# Fitting a nanobody to a Lactobacillus helix-turn-helix regulator

The starting design is a nanobody (VHH) modelled against the helices and adjoining loops of its target, a helix-turn-helix transcriptional regulator from Lactobacillus.

Target sequence: MNNTIWWKNVEKIMHKRNITVYRLSKLSGVKETTLRWYKQGTEPTLSNACKIADALGVSLDDLRGGNEDGNSCRQSRASRSCGSDYD

Starting nanobody: QVQLVESGGGLVQPGGSLRLSCAASGFTFRDYNMNWVRQPPGKGLEWVSDITALRNLTTYVDSVEGRFTIIRDNDKKMVYLQMTSLKTEDTAVYYCAKDADEGSERPYDHEGQGTQVTVSS

Computed backbone of the complex, before any changes:
Amino acid sequence: MNNTIWWKNVEKIMHKRNITVYRLSKLSGVKETTLRWYKQGTEPTLSNACKIADALGVSLDDLRGGNEDGNSCRQSRASRSCGSDYD
Amino acid sequence: QVQLVESGGGLVQPGGSLRLSCAASGFTFRDYNMNWVRQPPGKGLEWVSDITALRNLTTYVDSVEGRFTIIRDNDKKMVYLQMTSLKTEDTAVYYCAKDADEGSERPYDHEGQGTQVTVSS
Repeated sequence: MNNTIWWKNVEKIMHKRNITVYRLSKLSGVKETTLRWYKQGTEPTLSNACKIADALGVSLDDLRGGNEDGNSCRQSRASRSCGSDYD
Repeated sequence: QVQLVESGGGLVQPGGSLRLSCAASGFTFRDYNMNWVRQPPGKGLEWVSDITALRNLTTYVDSVEGRFTIIRDNDKKMVYLQMTSLKTEDTAVYYCAKDADEGSERPYDHEGQGTQVTVSS
């Protein structure tokens, strides 16, 4: 259960803030092609997930919130740096 | 050359249901995410829902989640929006929209003419 619910939460934030995939690419440093692939349901790498969370000013847990995801993404123990606010 | 034609709008009582349709042509429909957006009276465009080209994954704005269902039919090149439990705040012109190609600053690069939905007692 590791590839779609995460992006739904990202997308909801993007729509609330009127952030396009193009703009998110500029804010996060993740290539637009890669973000569009995530929009199609591809699972993000931990590194890119962290960059996206930082760009949106949320934690990785915020993006998982409200979801019982049994993943073992393992990298989560090192995610303390996801908190930059670019607004 | 790209055409999106919405239909199915109308006047309905609160709590009612409508099904909107969007006929698409002029592009490879199955390759693009498709969206419904709406414009309430006197307001800007508000995104409502999308459905992905790959795996038909759906996302909704919070205010319609649980009430609206987006559906696509690649064979007929159609997108639908099944709306139930309609509220007066759902009153708007509803547009079907194709995701913009990579590199565009816009979220969508084509919208149809829209179909009016009016929810009124």

Numbering runs sequentially along each chain, with no antibody scheme, and residues belong to the binder unless marked as the target's. All structures and binding effects here come from computation rather than measurement.

The side chain of N33 and the backbone of L54 hydrogen-bond to target Q40, while D99 forms a salt bridge with target K39. Along the target's first helix, W47 rests on target H15 and D62 pairs with target K12 and K16. In the long CDR3 loop, E102 and G103 meet target E32 and T33, E105 lies against target Y22, and P107 against target T20.

Each variant is made from, and compared with, the best design so far, called the template.

## 1. G103Y + E105L

Does G103Y + E105L reduce the binder's hold on the target? Yes, the predicted hold is reduced.

In the template, the G103 backbone hydrogen-bonds to target E32 and E105 leans on target Y22. The variant cannot be placed reliably, so its contacts are unknown. Either the added bulk or the lost charge could be responsible.

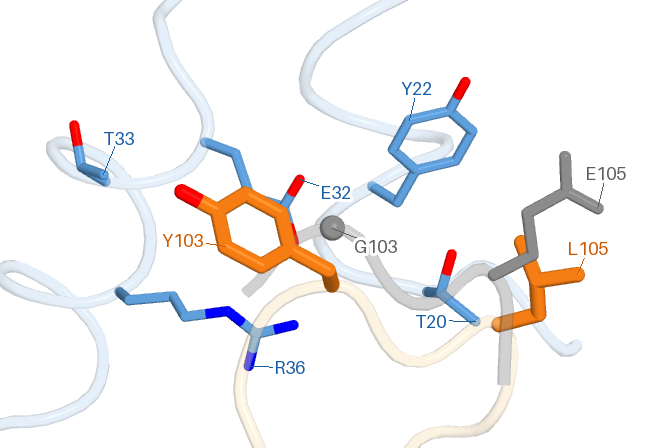
G103Y + E105L near target Y22, E32 and T33, with old side chains in gray, new ones in orange and target residues in blue. Dashes in these pictures mark polar contacts in a single prediction; the text follows the consensus of the predictions, so the two can differ.

## 2. P107Q

If you tried P107Q, what would you anticipate for binding? Essentially no change is predicted.

Glutamine rests against T20, in a target loop, just as proline does. This contact seems not to need proline's rigid ring. With nothing gained, P107 stays.

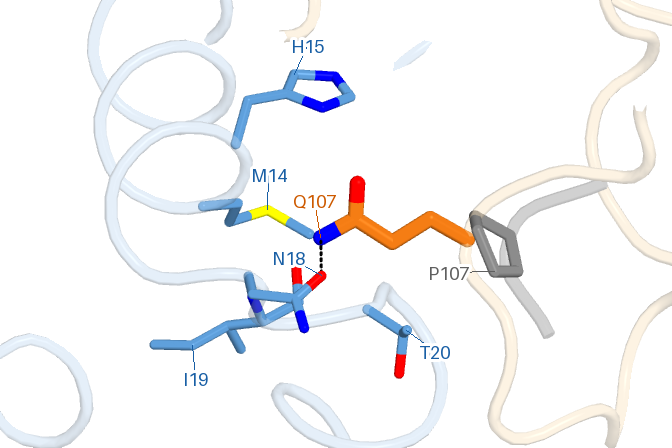
P107Q beside target H15, N18, I19 and T20.

## 3. G103H + E105D

How does G103H + E105D look for binding? Unremarkable, with computed binding about the same.

Histidine keeps the backbone hydrogen bond to target E32, and the shorter aspartate still reaches target Y22. Nearby, E102 loses its hydrogen bonds to target T33 at no evident net cost. The template is unchanged.

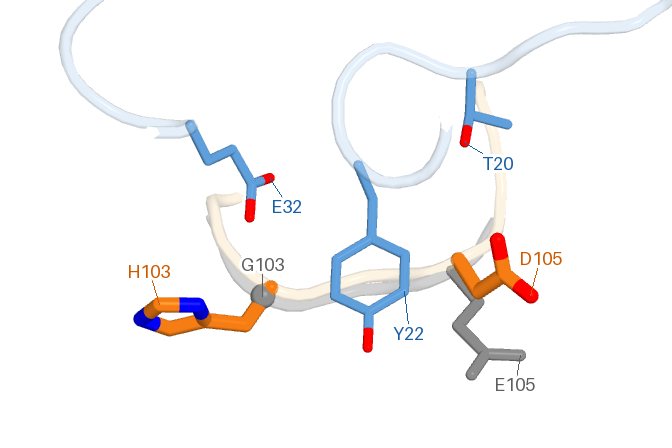
G103H + E105D with target T20, Y22 and E32.

## 4. A53I + G103N

After A53I + G103N, how well does the nanobody bind? Less well than before, the prediction suggests.

A53 only grazes target Q40, and G103 bonds to target E32 through its backbone. No dependable arrangement emerges for the variant. A branched isoleucine might crowd target Q40, but its effect cannot be separated from the asparagine's.

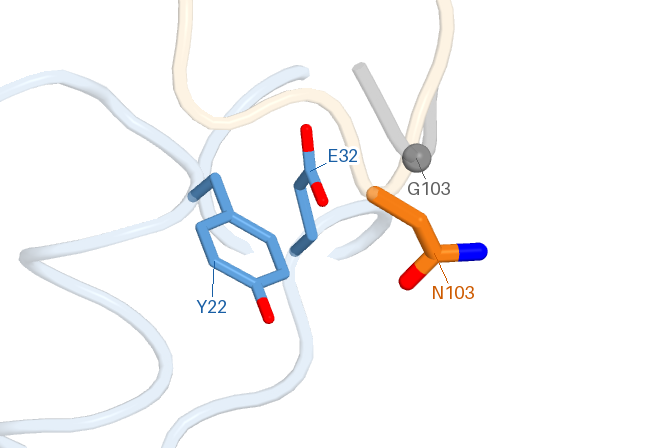
G103N near target Y22 and E32.

## 5. A53F + A100Y

If A53F + A100Y went into the binder, would the complex be more or less stable? Less stable, as modelled.

The template's alanines sit just within reach of target Q40 and R36, respectively. With aromatic rings in their place, the binder's position becomes uncertain. One or both sites may lack room for a ring.

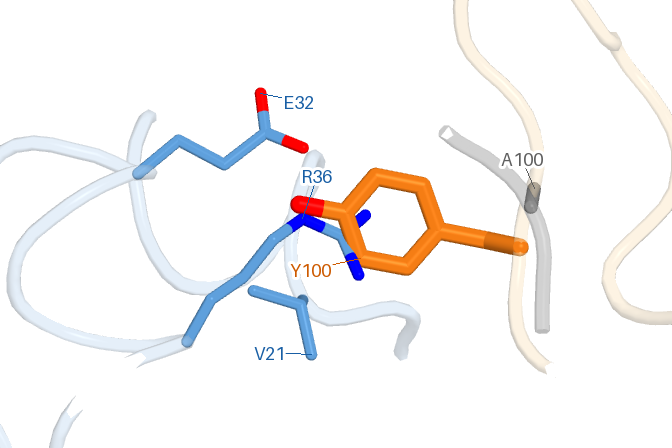
A100Y laid onto the earlier design's pose, near target V21, E32 and R36.

## 6. E102N

Does binding get worse or better with E102N? Worse, according to the prediction.

E102 lies close to the like charge of target E32, so a neutral residue might seem helpful. Yet it also packs against target E32 and T33 and hydrogen-bonds to the latter's side chain and backbone. The shorter asparagine may lack that reach, though the variant's placement is too uncertain to tell.

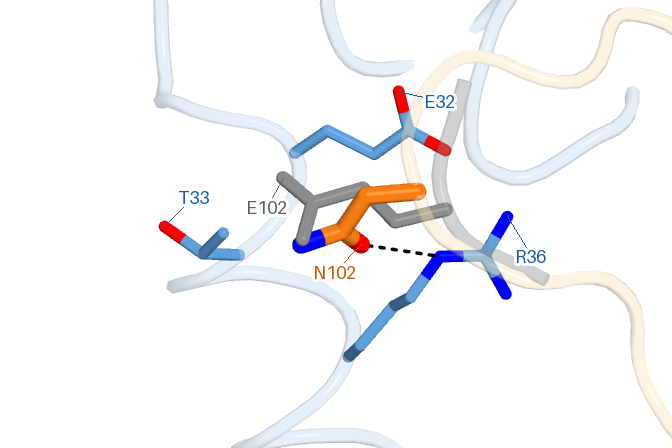
E102N beside target E32, T33 and R36.

## 7. G103S

Does G103S loosen the binder's grip? Yes, the computed grip is weaker.

Glycine's backbone bonds to target E32, whereas the serine variant has no trustworthy fit. A side chain may alter the loop's preferred shape. Histidine is tolerated here alongside E105D, however, so neither size nor a strict need for glycine explains the result.

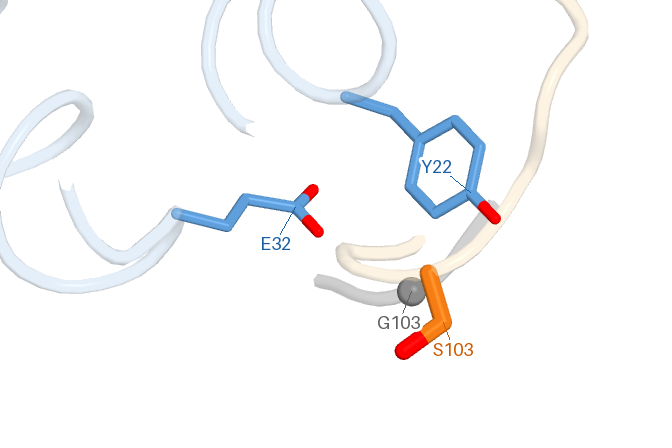
G103S with target Y22 and E32.

## 8. A53S

What would you expect A53S to do for binding? A large improvement is predicted.

Where alanine merely brushes target Q40, serine's hydroxyl makes a hydrogen bond to it. Neighbouring L54 also gains packing against target W37. A small polar group seems to suit this spot, giving the glutamine's amide a partner while adding little bulk. This variant becomes the template.

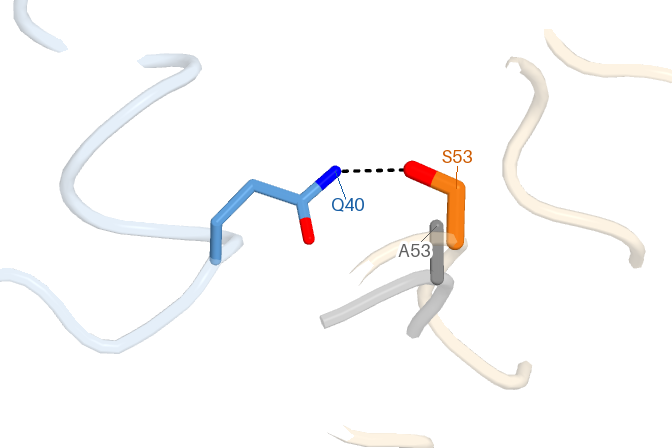
A53S beside target Q40.

## 9. L57N + S104D

How does binding look with L57N + S104D? Very poor; predicted binding deteriorates sharply.

In the template, L57 lies against target Q40 and S104 scarcely meets target Y22. The variant has no reliable placement. Asparagine may give up useful nonpolar packing, or aspartate may be unwelcome in an already acidic loop.

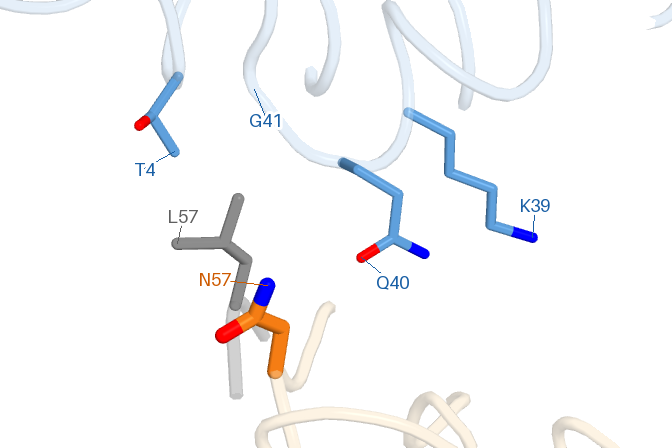
L57N among target T4, K39, Q40 and G41.

## 10. S53A + S104D

After S53A + S104D, how well does the binder hold on? Far less well, as computed.

Returning to alanine removes the hydroxyl that bonds to target Q40, while aspartate replaces a serine at the fringe of target Y22. The new contacts cannot be read with confidence. Undoing A53S plausibly explains much of the drop, but S104D, shared with the previous variant, may contribute.

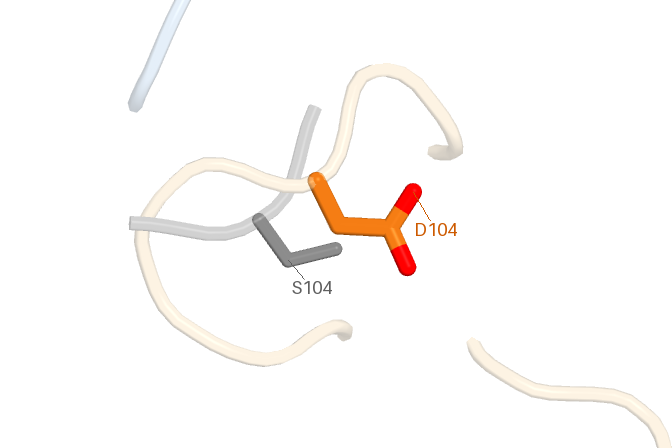
S104D, with no target residue near enough to be drawn.

## 11. G103N

Would G103N alone make the complex more or less stable? It is predicted to be less stable.

Asparagine preserves the backbone bond to target E32, but E102 loses its hydrogen bonds to target T33, suggesting a shift in the loop. The same bonds disappear with G103H + E105D without a net penalty, so their loss is at most a partial explanation.

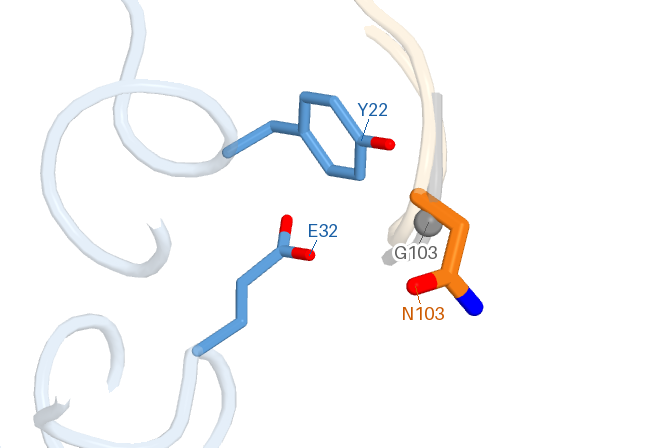
G103N alongside target Y22 and E32.

## 12. N33D + D101R

Can you tell whether binding gets worse or better with N33D + D101R? Better, by prediction.

D33 keeps the hydrogen bond to target Q40 and adds a salt bridge to target K39. D101 hardly reaches target R36, and R101 only skims target E32 and R36. Elsewhere, T52 gains packing against target K39 and Q40, and L57 against target T4.

Aspartate offers the lysine an opposite charge in nearly asparagine's shape, which is a plausible source of the gain, although neither change is tested alone. Both enter the template.

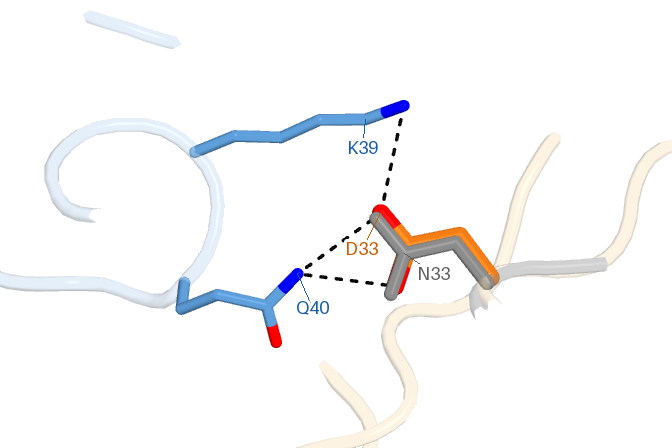
N33D beside target K39 and Q40.

## 13. T52H + R106Y

Does T52H + R106Y weaken the hold on the target? Yes, the modelled hold is greatly reduced.

T52 sits against target K39 and Q40, while R106 has only a glancing contact with target T20. No convincing complex emerges for the variant. A histidine ring could crowd the polar network around target Q40, but the tyrosine cannot be ruled out.

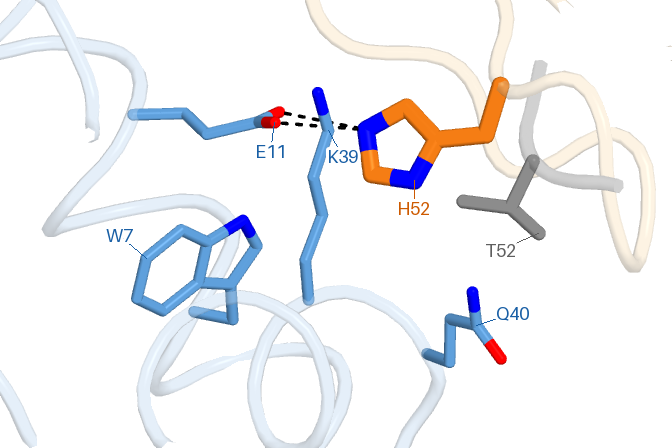
T52H near target W7, E11, K39 and Q40.

## 14. L54K

If you tried L54K, what outcome would you anticipate? Essentially no change in computed binding.

Like leucine, lysine lies against target W37 and Q40 and bonds to the latter through its backbone. Its long hydrocarbon stem probably stands in for leucine's nonpolar surface. The template keeps L54.

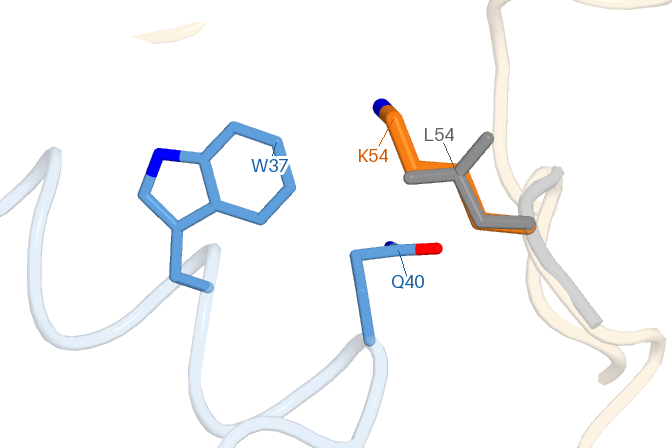
L54K with target W37 and Q40.

## 15. L57I

How does L57I look for binding? Unremarkable: predicted binding stays about level.

Both isomers nestle against target T4 and Q40, so the position of the branch appears to matter little. L57 is retained.

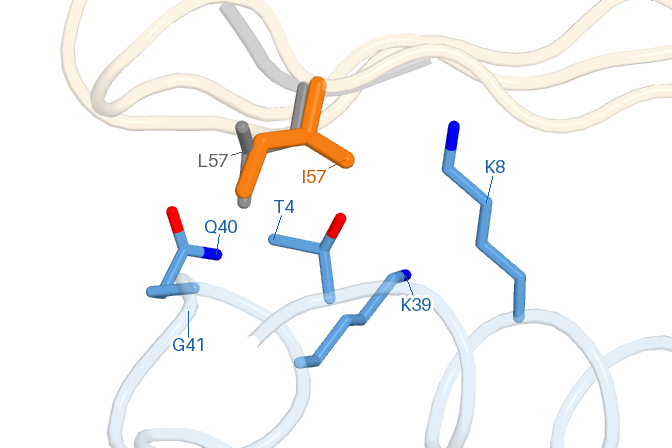
L57I near target T4, K8 and Q40.

## 16. D33E + D50I

After D33E + D50I, how well does the nanobody bind? It is expected to bind about as well as before.

E33 still hydrogen-bonds to target Q40, but the salt bridges from D33 and D50 to target K39 are gone, as is the packing by T52. In exchange, I50 replaces a like-charge encounter with target E11 by a packing contact, and W47 now meets that residue too. Gains and losses may cancel, and the template stands.

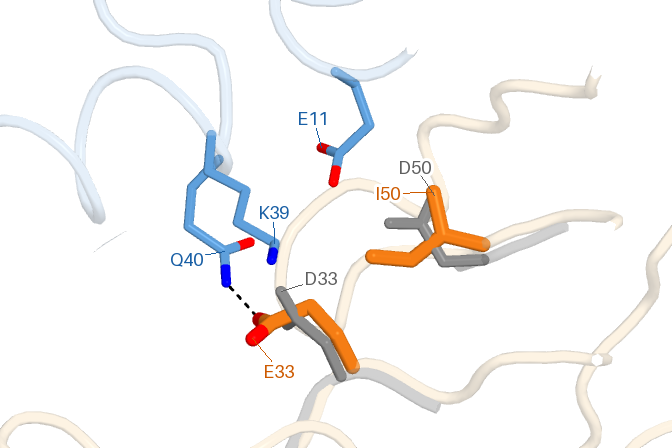
D33E + D50I with target E11, K39 and Q40.

## 17. D33I + G103Y

With D33I + G103Y in the binder, would the complex be more or less stable? Much less stable, as predicted.

Isoleucine can supply neither D33's salt bridge to target K39 nor its hydrogen bond to target Q40. Tyrosine replaces the glycine whose backbone bonds to target E32. The variant cannot be positioned with confidence, and both changes may contribute.

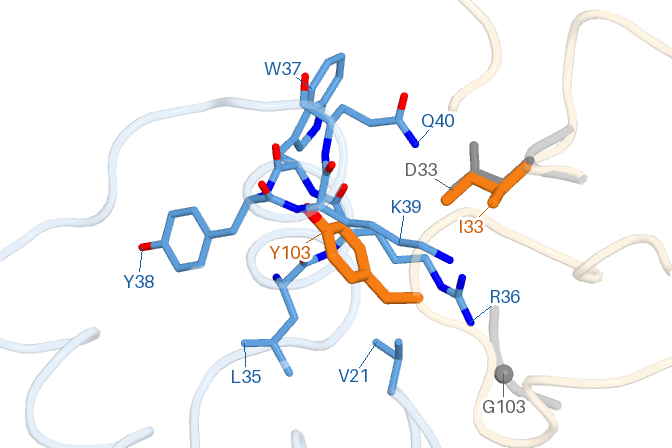
D33I + G103Y laid onto the earlier design's pose, near target R36, W37, K39 and Q40.

## The resulting design

The best design overall is N33D + A53S + D101R. Its predicted binding is far better than the starting design's, and its interface is modelled with moderate confidence.

Final nanobody: QVQLVESGGGLVQPGGSLRLSCAASGFTFRDYDMNWVRQPPGKGLEWVSDITSLRNLTTYVDSVEGRFTIIRDNDKKMVYLQMTSLKTEDTAVYYCAKDAREGSERPYDHEGQGTQVTVSS

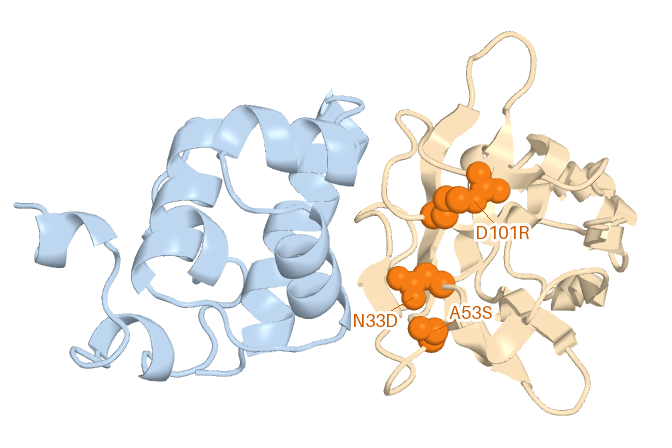
The whole final complex, with the target in pale blue, the binder in pale orange and side chains that differ from the start as orange spheres.

## What this target wants from a binder

The predictions favor compact polar and acidic partners around target K39 and Q40. The clearest case is serine at 53, which hydrogen-bonds to target Q40. Aspartate at 33, introduced together with R101, engages both target residues, while D50 and D99 add salt bridges to target K39 and D99 also pairs with target R36.

Around this centre, the predictions favor keeping T52 and a hydrocarbon surface at 54 and 57, where lysine and isoleucine, respectively, do about as well as leucine. W47 on target H15 and the acidic D62 and E65 on target K12 extend the modelled interface, though no variant tests them. In CDR3, glutamate at 102 and glycine at 103 are the safest choices against target E32 and T33, while 107 accepts proline or glutamine.

The predictions argue directly against asparagine at 102 and serine or asparagine at 103. With less certainty, because these changes come in pairs, they also discourage bulky residues at 52, 53 and 100, isoleucine at 33, asparagine at 57, tyrosine at 103 and aspartate at 104.